Researcher: The target is UniProt protein P30636: MSKKLKPFEILEDSCASVCIWLNGEPTAISNRAENLWNKAKYRVATDGAVNEILKRKSFVEWPHIICGDFDSINKQIDTKNAKVVHLPDQDYTDLSKSVQWCLEQKTLTSWEFENIVVLGGLNGRFDHTMSTLSSLIRFVDSQTPVIVLDSRNLVLAVPTGDSNLDVNLEMTTKMCGIIPIVQKETIVSSIGLKYEMENLALEFGKLISTSNEVTTSQVFLKSSSSLIFSIELENWVYKLDSL

The starting nanobody, numbered sequentially along its chain, is: EVQLVESGGGLVQPGRSLTLSCAASGFTFSSYYYGWYRQAPGKQRELVAAIYESGKLYADSVRGRFTISRDNAKNSIYLQMNSLRPEDTALYYCARYTSGSWTSSGFDYWGQGTQVTVSS

Backbone model:
Amino acid sequence: MSKKLKPFEILEDSCASVCIWLNGEPTAISNRAENLWNKAKYRVATDGAVNEILKRKSFVEWPHIICGDFDSINKQIDTKNAKVVHLPDQDYTDLSKSVQWCLEQKTLTSWEFENIVVLGGLNGRFDHTMSTLSSLIRFVDSQTPVIVLDSRNLVLAVPTGDSNLDVNLEMTTKMCGIIPIVQKETIVSSIGLKYEMENLALEFGKLISTSNEVTTSQVFLKSSSSLIFSIELENWVYKLDSL
Amino acid sequence: EVQLVESGGGLVQPGRSLTLSCAASGFTFSSYYYGWYRQAPGKQRELVAAIYESGKLYADSVRGRFTISRDNAKNSIYLQMNSLRPEDTALYYCARYTSGSWTSSGFDYWGQGTQVTVSS
């Protein structure tokens, strides 16, 4: 059965999302990201992100949840009215622990949401970017989609099998990549890309798809392993000026 | 020395077909992958199709009309072009692929090209 992926739903006014603000890199947060954060049904910040949220207090809402490992002697964080959640497991990243905790809230509490949106994790230290991609693959089969977003990029994992990906062509430059980051050969077929693949073997270190381009609002992908799909977001400021 | 020699180009009317051939010599043919690029006057060279063993990639503009194939016994790559359009007019190059992204400079050798002109 084909899986439907609707990653642009997070940008629609009616979407109920959890928004996770990872440890902040100041240049990763855009006006779009601030708006997503402010309208999120649940706002979850990692302990490293609190400082950046404080710097932006005139523009962004305070978190509902502050989570992390909170070293025993680390600086005291003024959490105000946010619930504090201790996630001490050192075998998993802040992103993986935060996502897992949010998913558990669907079954353990009355939390209702359709998507998990992650702000951050695509810039700064490169090893953290790789860890973000690893976490996306880890949660690829979750019934609740996990989408990572920064000022230029929307990134998600695509599962094994058949997937139909909804693309809002007005919100993207259409430039995209299909990255076979799982450590094995990945056979891909596609419909709706500028460069269509027919049982093409992709493998990190051999062949990857960069600088491809979506050509339709419905992209079909058949894959023998999980993939990372990235798509570049449109910069509306430049487009308006050129009119 | 490494050589890739294209042939089969020509002048054809819209809607007709052509088959391009690329004969390779000077290296172990089966150790590499191949693609067809084209360049129209005043435009940049663009990928048309590429082939790994049985896996294939096509530009959207030619999918369903063009078919790439290879014959390891004849050290040759082919491009079957059906339902040709004036927009397909270009110099067509055979290229040998080494690694990386197919939209990058991963191809290391190019033929001289064969001209395809689609005009009434």

Modeller: All structures and shifts in binding here are computed, with no measurement to confirm them.

Researcher: What do p.Ser54Lys, p.Ser99Thr and p.Ser104Asp do to binding? The binder's Ser54, in CDR2, grazes target Glu198. In CDR3, Ser99 grazes target Lys206 and Ser104 has no lasting contact.

Modeller: Predicted binding strength increases, making this the baseline. Lys54 forms a salt bridge with target Glu185 and a backbone hydrogen bond with target Ala201, packing against both. The other two gain nothing, so lysine's reach and positive charge probably explain the improvement, though that change isn't isolated.

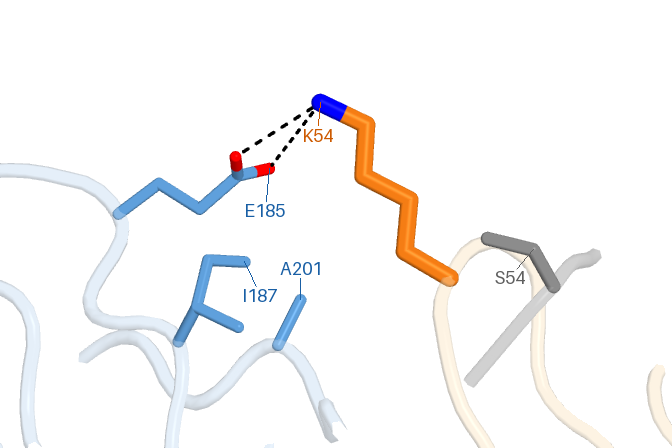
The p.Ser54Lys change near target Glu185, Ile187 and Ala201, with the overlaid old side chain gray, the new one orange and target residues blue. Throughout, dashed lines are the polar contacts of just the one model drawn; the description keeps to bonds found in a majority of the models.

Researcher: Is binding better after p.Thr99Pro and p.Asp104Ser? Thr99 brushes target Lys206, while Asp104 has no steady partner.

Modeller: It's probably worse in the prediction, so the baseline stays. Neither new residue engages, and the pose shifts. Binder Arg63 loses its salt bridge to target Glu196, Ser101 its hydrogen bond to target Thr210, and Trp102 its packing against target Tyr195. Proline's rigid backbone may distort CDR3.

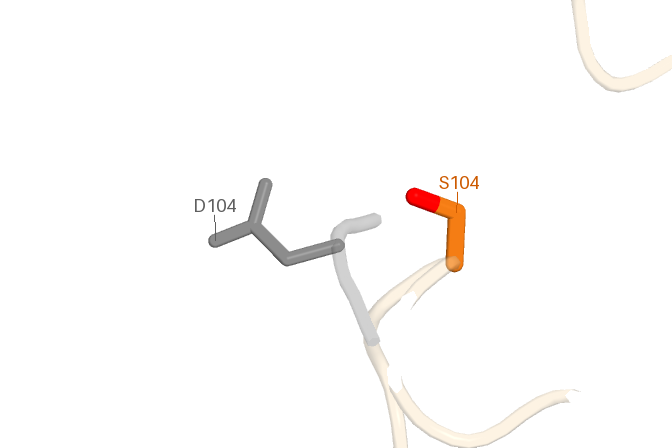
The p.Asp104Ser change, with no target residue close enough to draw.

Researcher: Is the variant with p.Tyr33Ala, p.Thr103Val and p.Asp104Ser stronger? Thr103 rests against target Tyr195; Asp104 and CDR1's Tyr33 lack steady contacts.

Modeller: No, it's predicted weaker and is dropped. Val103 packs against target Tyr195 and Ser211, and Ser104 grazes target Thr210, but binder Lys54 loses its salt bridge. Tyr33's ring may support the neighbouring CDR2 loop.

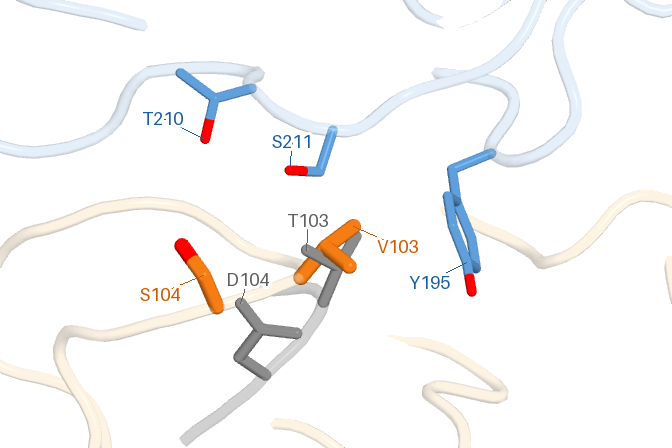
The p.Thr103Val and p.Asp104Ser changes with target Tyr195, Thr210 and Ser211.

Researcher: What is the impact of p.Tyr52Leu, p.Gly55Leu and p.Trp102Tyr? Tyr52 lies against target Leu200 and Leu207, and Gly55 skims target residues 198–200. Trp102 covers both leucines plus target Tyr195, Met197 and Ser209.

Modeller: Computed binding strength decreases sharply, so the baseline stands. No reliable pose emerges to show new contacts. Shrinking two aromatics over a hydrophobic patch may contribute, as may losing glycine's flexibility.

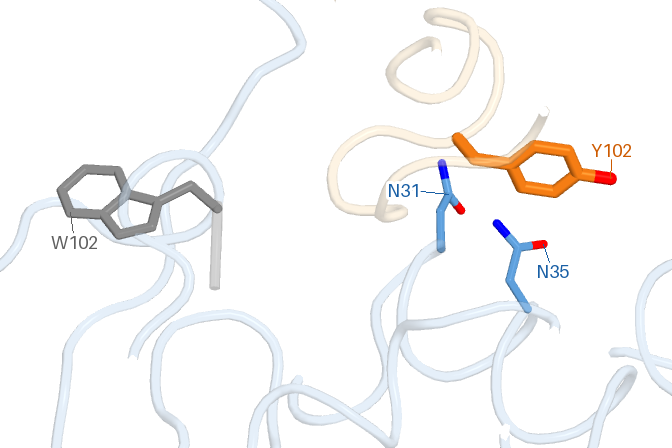
The p.Trp102Tyr change near target Asn31 and Asn35, with the old binder overlaid on the new pose.

Researcher: Does binding improve with p.Lys56Arg, p.Thr103Val and p.Asp104Ser? CDR2's Lys56 shares a backbone hydrogen bond with target Glu198, Thr103 meets target Tyr195, and Asp104 has no partner.

Modeller: Yes, it's predicted better and becomes the baseline. Arg56 keeps the bond, Val103 grazes target Thr210, and Ser104 stays free. Binder Tyr58 regains packing against target Glu198, and Trp102 bonds to target Thr210's backbone as Ser101 loses its bond to that residue. The two CDR3 changes also accompanied p.Tyr33Ala, which suggests the alanine caused that setback.

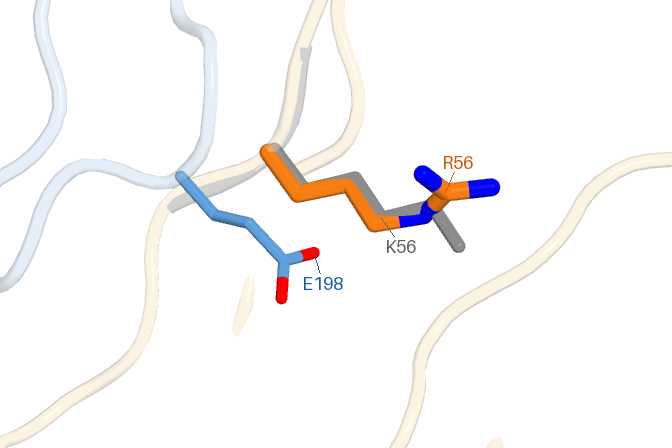
The p.Lys56Arg change beside target Glu198.

Researcher: Do p.Arg56His, p.Ser101Arg and p.Trp102Thr make a stronger binder? Arg56 bonds to target Glu198 and Ser101 brushes target Leu207. Trp102 spans target Tyr195, Met197, residues 207–210 and Asn212.

Modeller: No, it's modelled as equivalent and isn't kept. Thr102 makes only glancing contacts, but His56 adds a hydrogen bond to target Glu198. Arg101 bonds to the target backbone at Gly205 and Ile208, and binder Val103 also pairs with that isoleucine. These bonds may offset the lost ring.

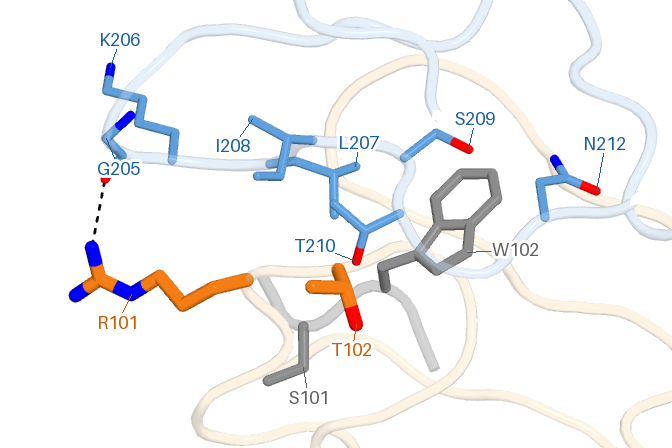
The p.Trp102Thr and p.Ser101Arg changes along target Gly205 to Thr210 and Asn212.

Researcher: How do p.Arg56Lys and p.Ser101Val affect binding, starting from those same contacts with target Glu198 and Leu207?

Modeller: Predicted strength is essentially unaffected, so neither is kept. Lys56 retains the backbone bond, which needs no particular side chain. Val101 packs against and bonds to target Ile208, perhaps balancing the loss of binder Tyr58's packing and Trp102's hydrogen bond.

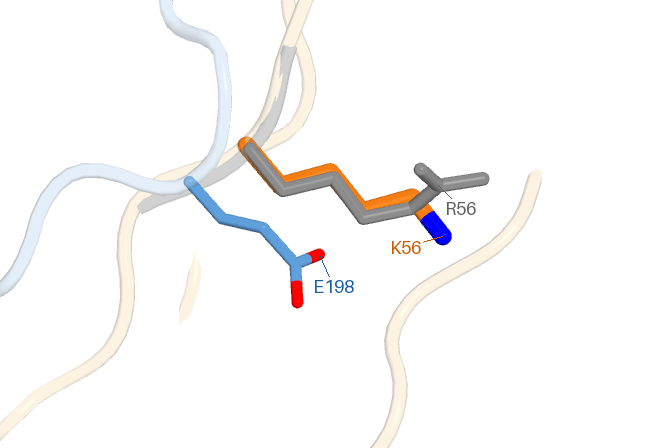
The p.Arg56Lys change beside target Glu198.

Researcher: Is binding better after p.Ser31Asp, p.Arg56Lys and p.Thr98Val? Arg56 bonds to target Glu198; CDR1's Ser31 and CDR3's Thr98 have no stable contacts.

Modeller: Not better; it's predicted about unchanged, and the baseline stays. Lys56 keeps the bond, while Asp31 and Val98 remain unengaged. Binder Leu57 gains packing against target Glu196 and Asp60 loses it against target Lys194, plausibly an even trade.

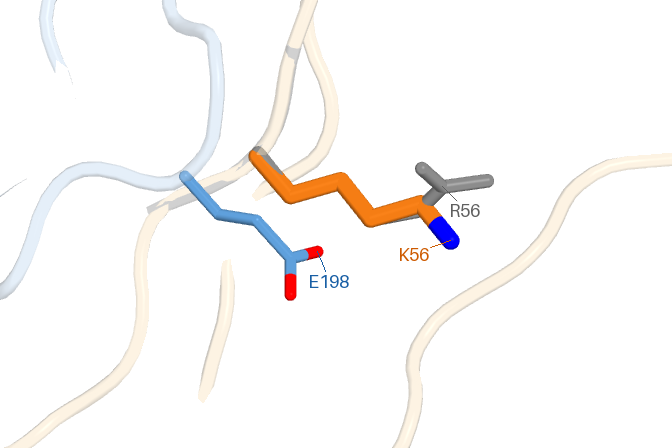
Target Glu198 with the binder's p.Arg56Lys change.

Researcher: Is the variant with p.Ser31Asp, p.Arg56Lys, p.Ala59Val and p.Ser101Thr stronger? Ser31 is free and Arg56 bonds to target Glu198. CDR2's Ala59 grazes target Lys194, and Ser101 grazes target Leu207.

Modeller: Yes, it's predicted stronger, and all four carry forward. The contacts stay the same, so they don't explain the gain. Valine and threonine branch near the backbone and might steady their loops.

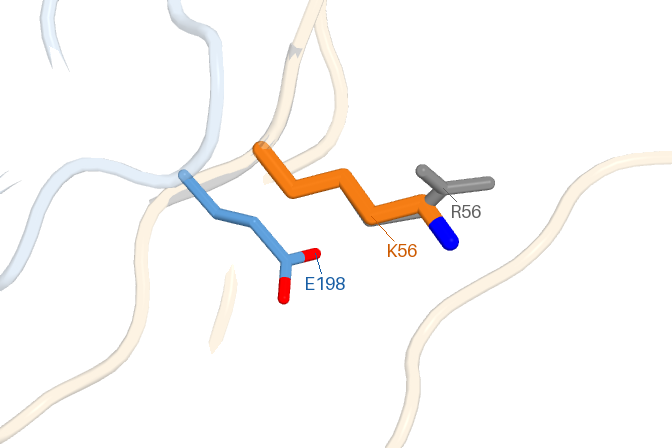
The p.Arg56Lys change next to target Glu198.

Researcher: What is the effect of p.Asp31Ser, p.Glu53Tyr and p.Thr101Ser? Asp31 and CDR2's Glu53 lack steady contacts, and Thr101 brushes target Leu207.

Modeller: Expected binding strength falls steeply, and the variant is dropped. Ser31 and Tyr53 stay unengaged, Ser101 hydrogen-bonds to target Thr210, and binder Val59 settles against target Lys194. Nothing there accounts for the loss.

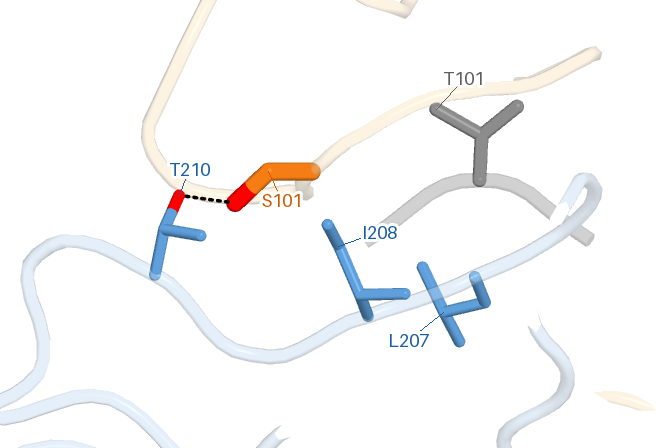
The p.Thr101Ser change near target Leu207, Ile208 and Thr210, with the old binder overlaid on the new pose.

Researcher: Does binding improve after p.Ala50Val, p.Arg63Lys and p.Thr101Ser? CDR2's Ala50 has no steady contact, framework Arg63 lies against target Ile191 and Glu196, and Thr101 brushes target Leu207.

Modeller: No, it's predicted worse, so the baseline holds. Lys63 forms a salt bridge with target Glu196 but leaves Ile191, and Ser101 bonds to target Thr210. Val50 grazes target Leu200, while binder Tyr52 comes off target Leu200 and Leu207. Valine may displace that ring, costing more than the polar contacts repay.

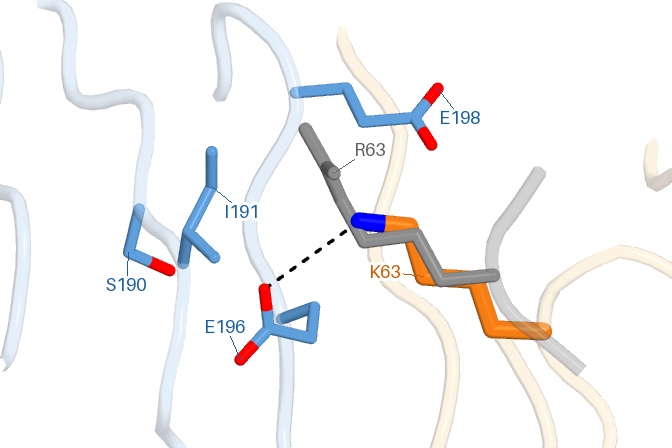
The p.Arg63Lys change among target Ser190, Ile191, Glu196 and Glu198.

Researcher: Does p.Gly100Asp alone give a stronger binder? This CDR3 glycine skims target Lys206 and Leu207.

Modeller: No, it's computed as equivalent and isn't adopted. Asp100 only grazes target Lys206, forming no salt bridge. Binder Leu57 gains packing against target Glu196 and Met197, perhaps compensating as Trp102 leaves target Tyr195.

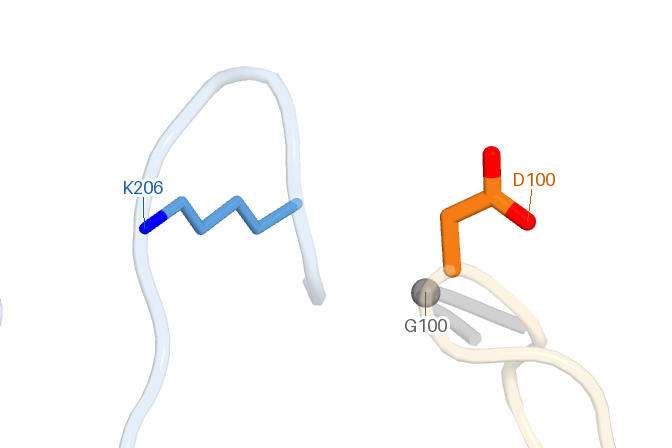
The p.Gly100Asp change beside target Lys206.

Researcher: What do p.Thr101Ser and p.Ser105Glu do? Thr101 brushes target Leu207, and CDR3's Ser105 has no lasting partner.

Modeller: Modelled strength is essentially unaffected, leaving the baseline in place. Ser101 keeps the light touch, and Glu105 remains unengaged, probably too distant for its charge to matter.

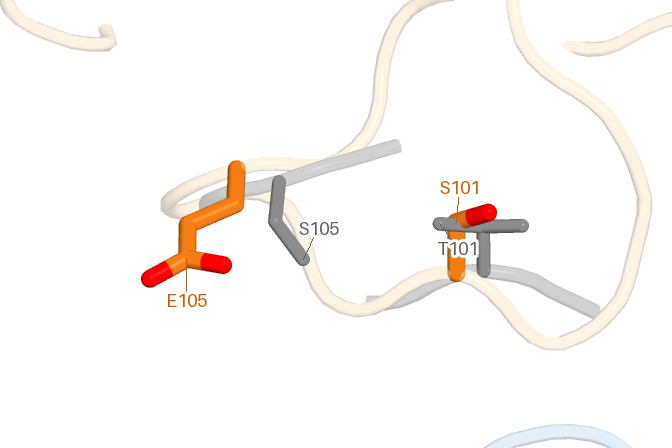
The p.Thr101Ser and p.Ser105Glu changes, with no target residue near enough to draw.

Researcher: Is binding better after p.Asp31Ser, p.Thr99Leu and p.Thr101Ser? Of these, only Thr101 makes contact, lightly, with target Leu207.

Modeller: Not better; it's predicted about the same and isn't kept. The contacts are unchanged too. Both serine changes also accompanied p.Glu53Tyr, so that tyrosine probably caused the steep fall, perhaps by disturbing CDR2.

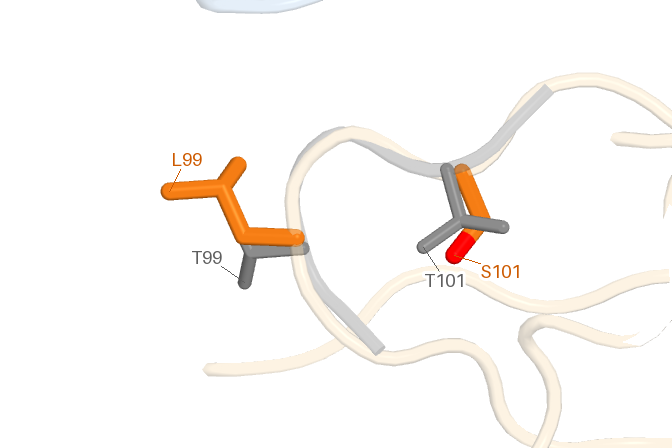
The p.Thr101Ser and p.Thr99Leu changes, with no target residue within drawing range.

Researcher: Which design comes out best?

Modeller: The one carrying p.Ser31Asp, p.Ser54Lys, p.Ala59Val, p.Ser99Thr, p.Ser101Thr and p.Thr103Val. It has a confidently modelled interface and is predicted to bind far better than the start: EVQLVESGGGLVQPGRSLTLSCAASGFTFSDYYYGWYRQAPGKQRELVAAIYEKGKLYVDSVRGRFTISRDNAKNSIYLQMNSLRPEDTALYYCARYTTGTWVSSGFDYWGQGTQVTVSS

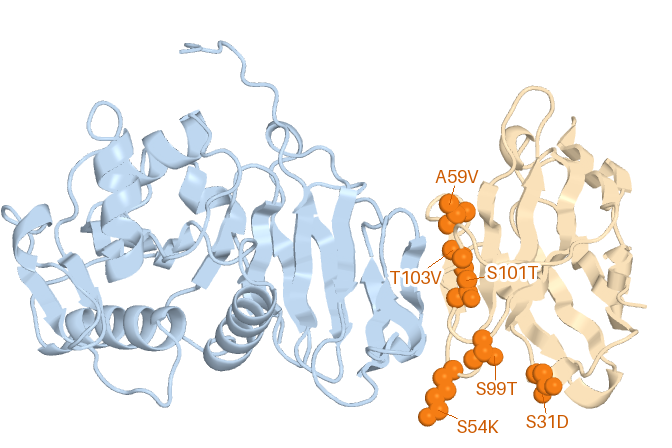
The whole final complex, with the target pale blue, the binder pale orange and side chains that differ from the start as orange spheres.

Researcher: What does this target want from a binder?

Modeller: The predictions favor backbone pairing, with binder positions 54, 56, 58 and 60 bonding to target Ala201, Glu198, Glu196 and Lys194. They also favor long, positive side chains at binder 54, reaching target Glu185, and at 63, spanning target Ile191 and Glu196.

Binder Leu47, Tyr52, Leu57 and Trp102 supply hydrophobic and aromatic cover for target Tyr195, Leu200 and Leu207. Replacing the tryptophan breaks even only in a variant that adds backbone bonds nearby. Binder positions 56 and 101 tolerate several side chains.

Although the evidence comes from combined changes, the predictions disfavor alanine at binder 33, tyrosine at 53, valine at 50 together with lysine at 63, and probably proline at 99. They also argue against shrinking both aromatics at 52 and 102 while enlarging Gly55.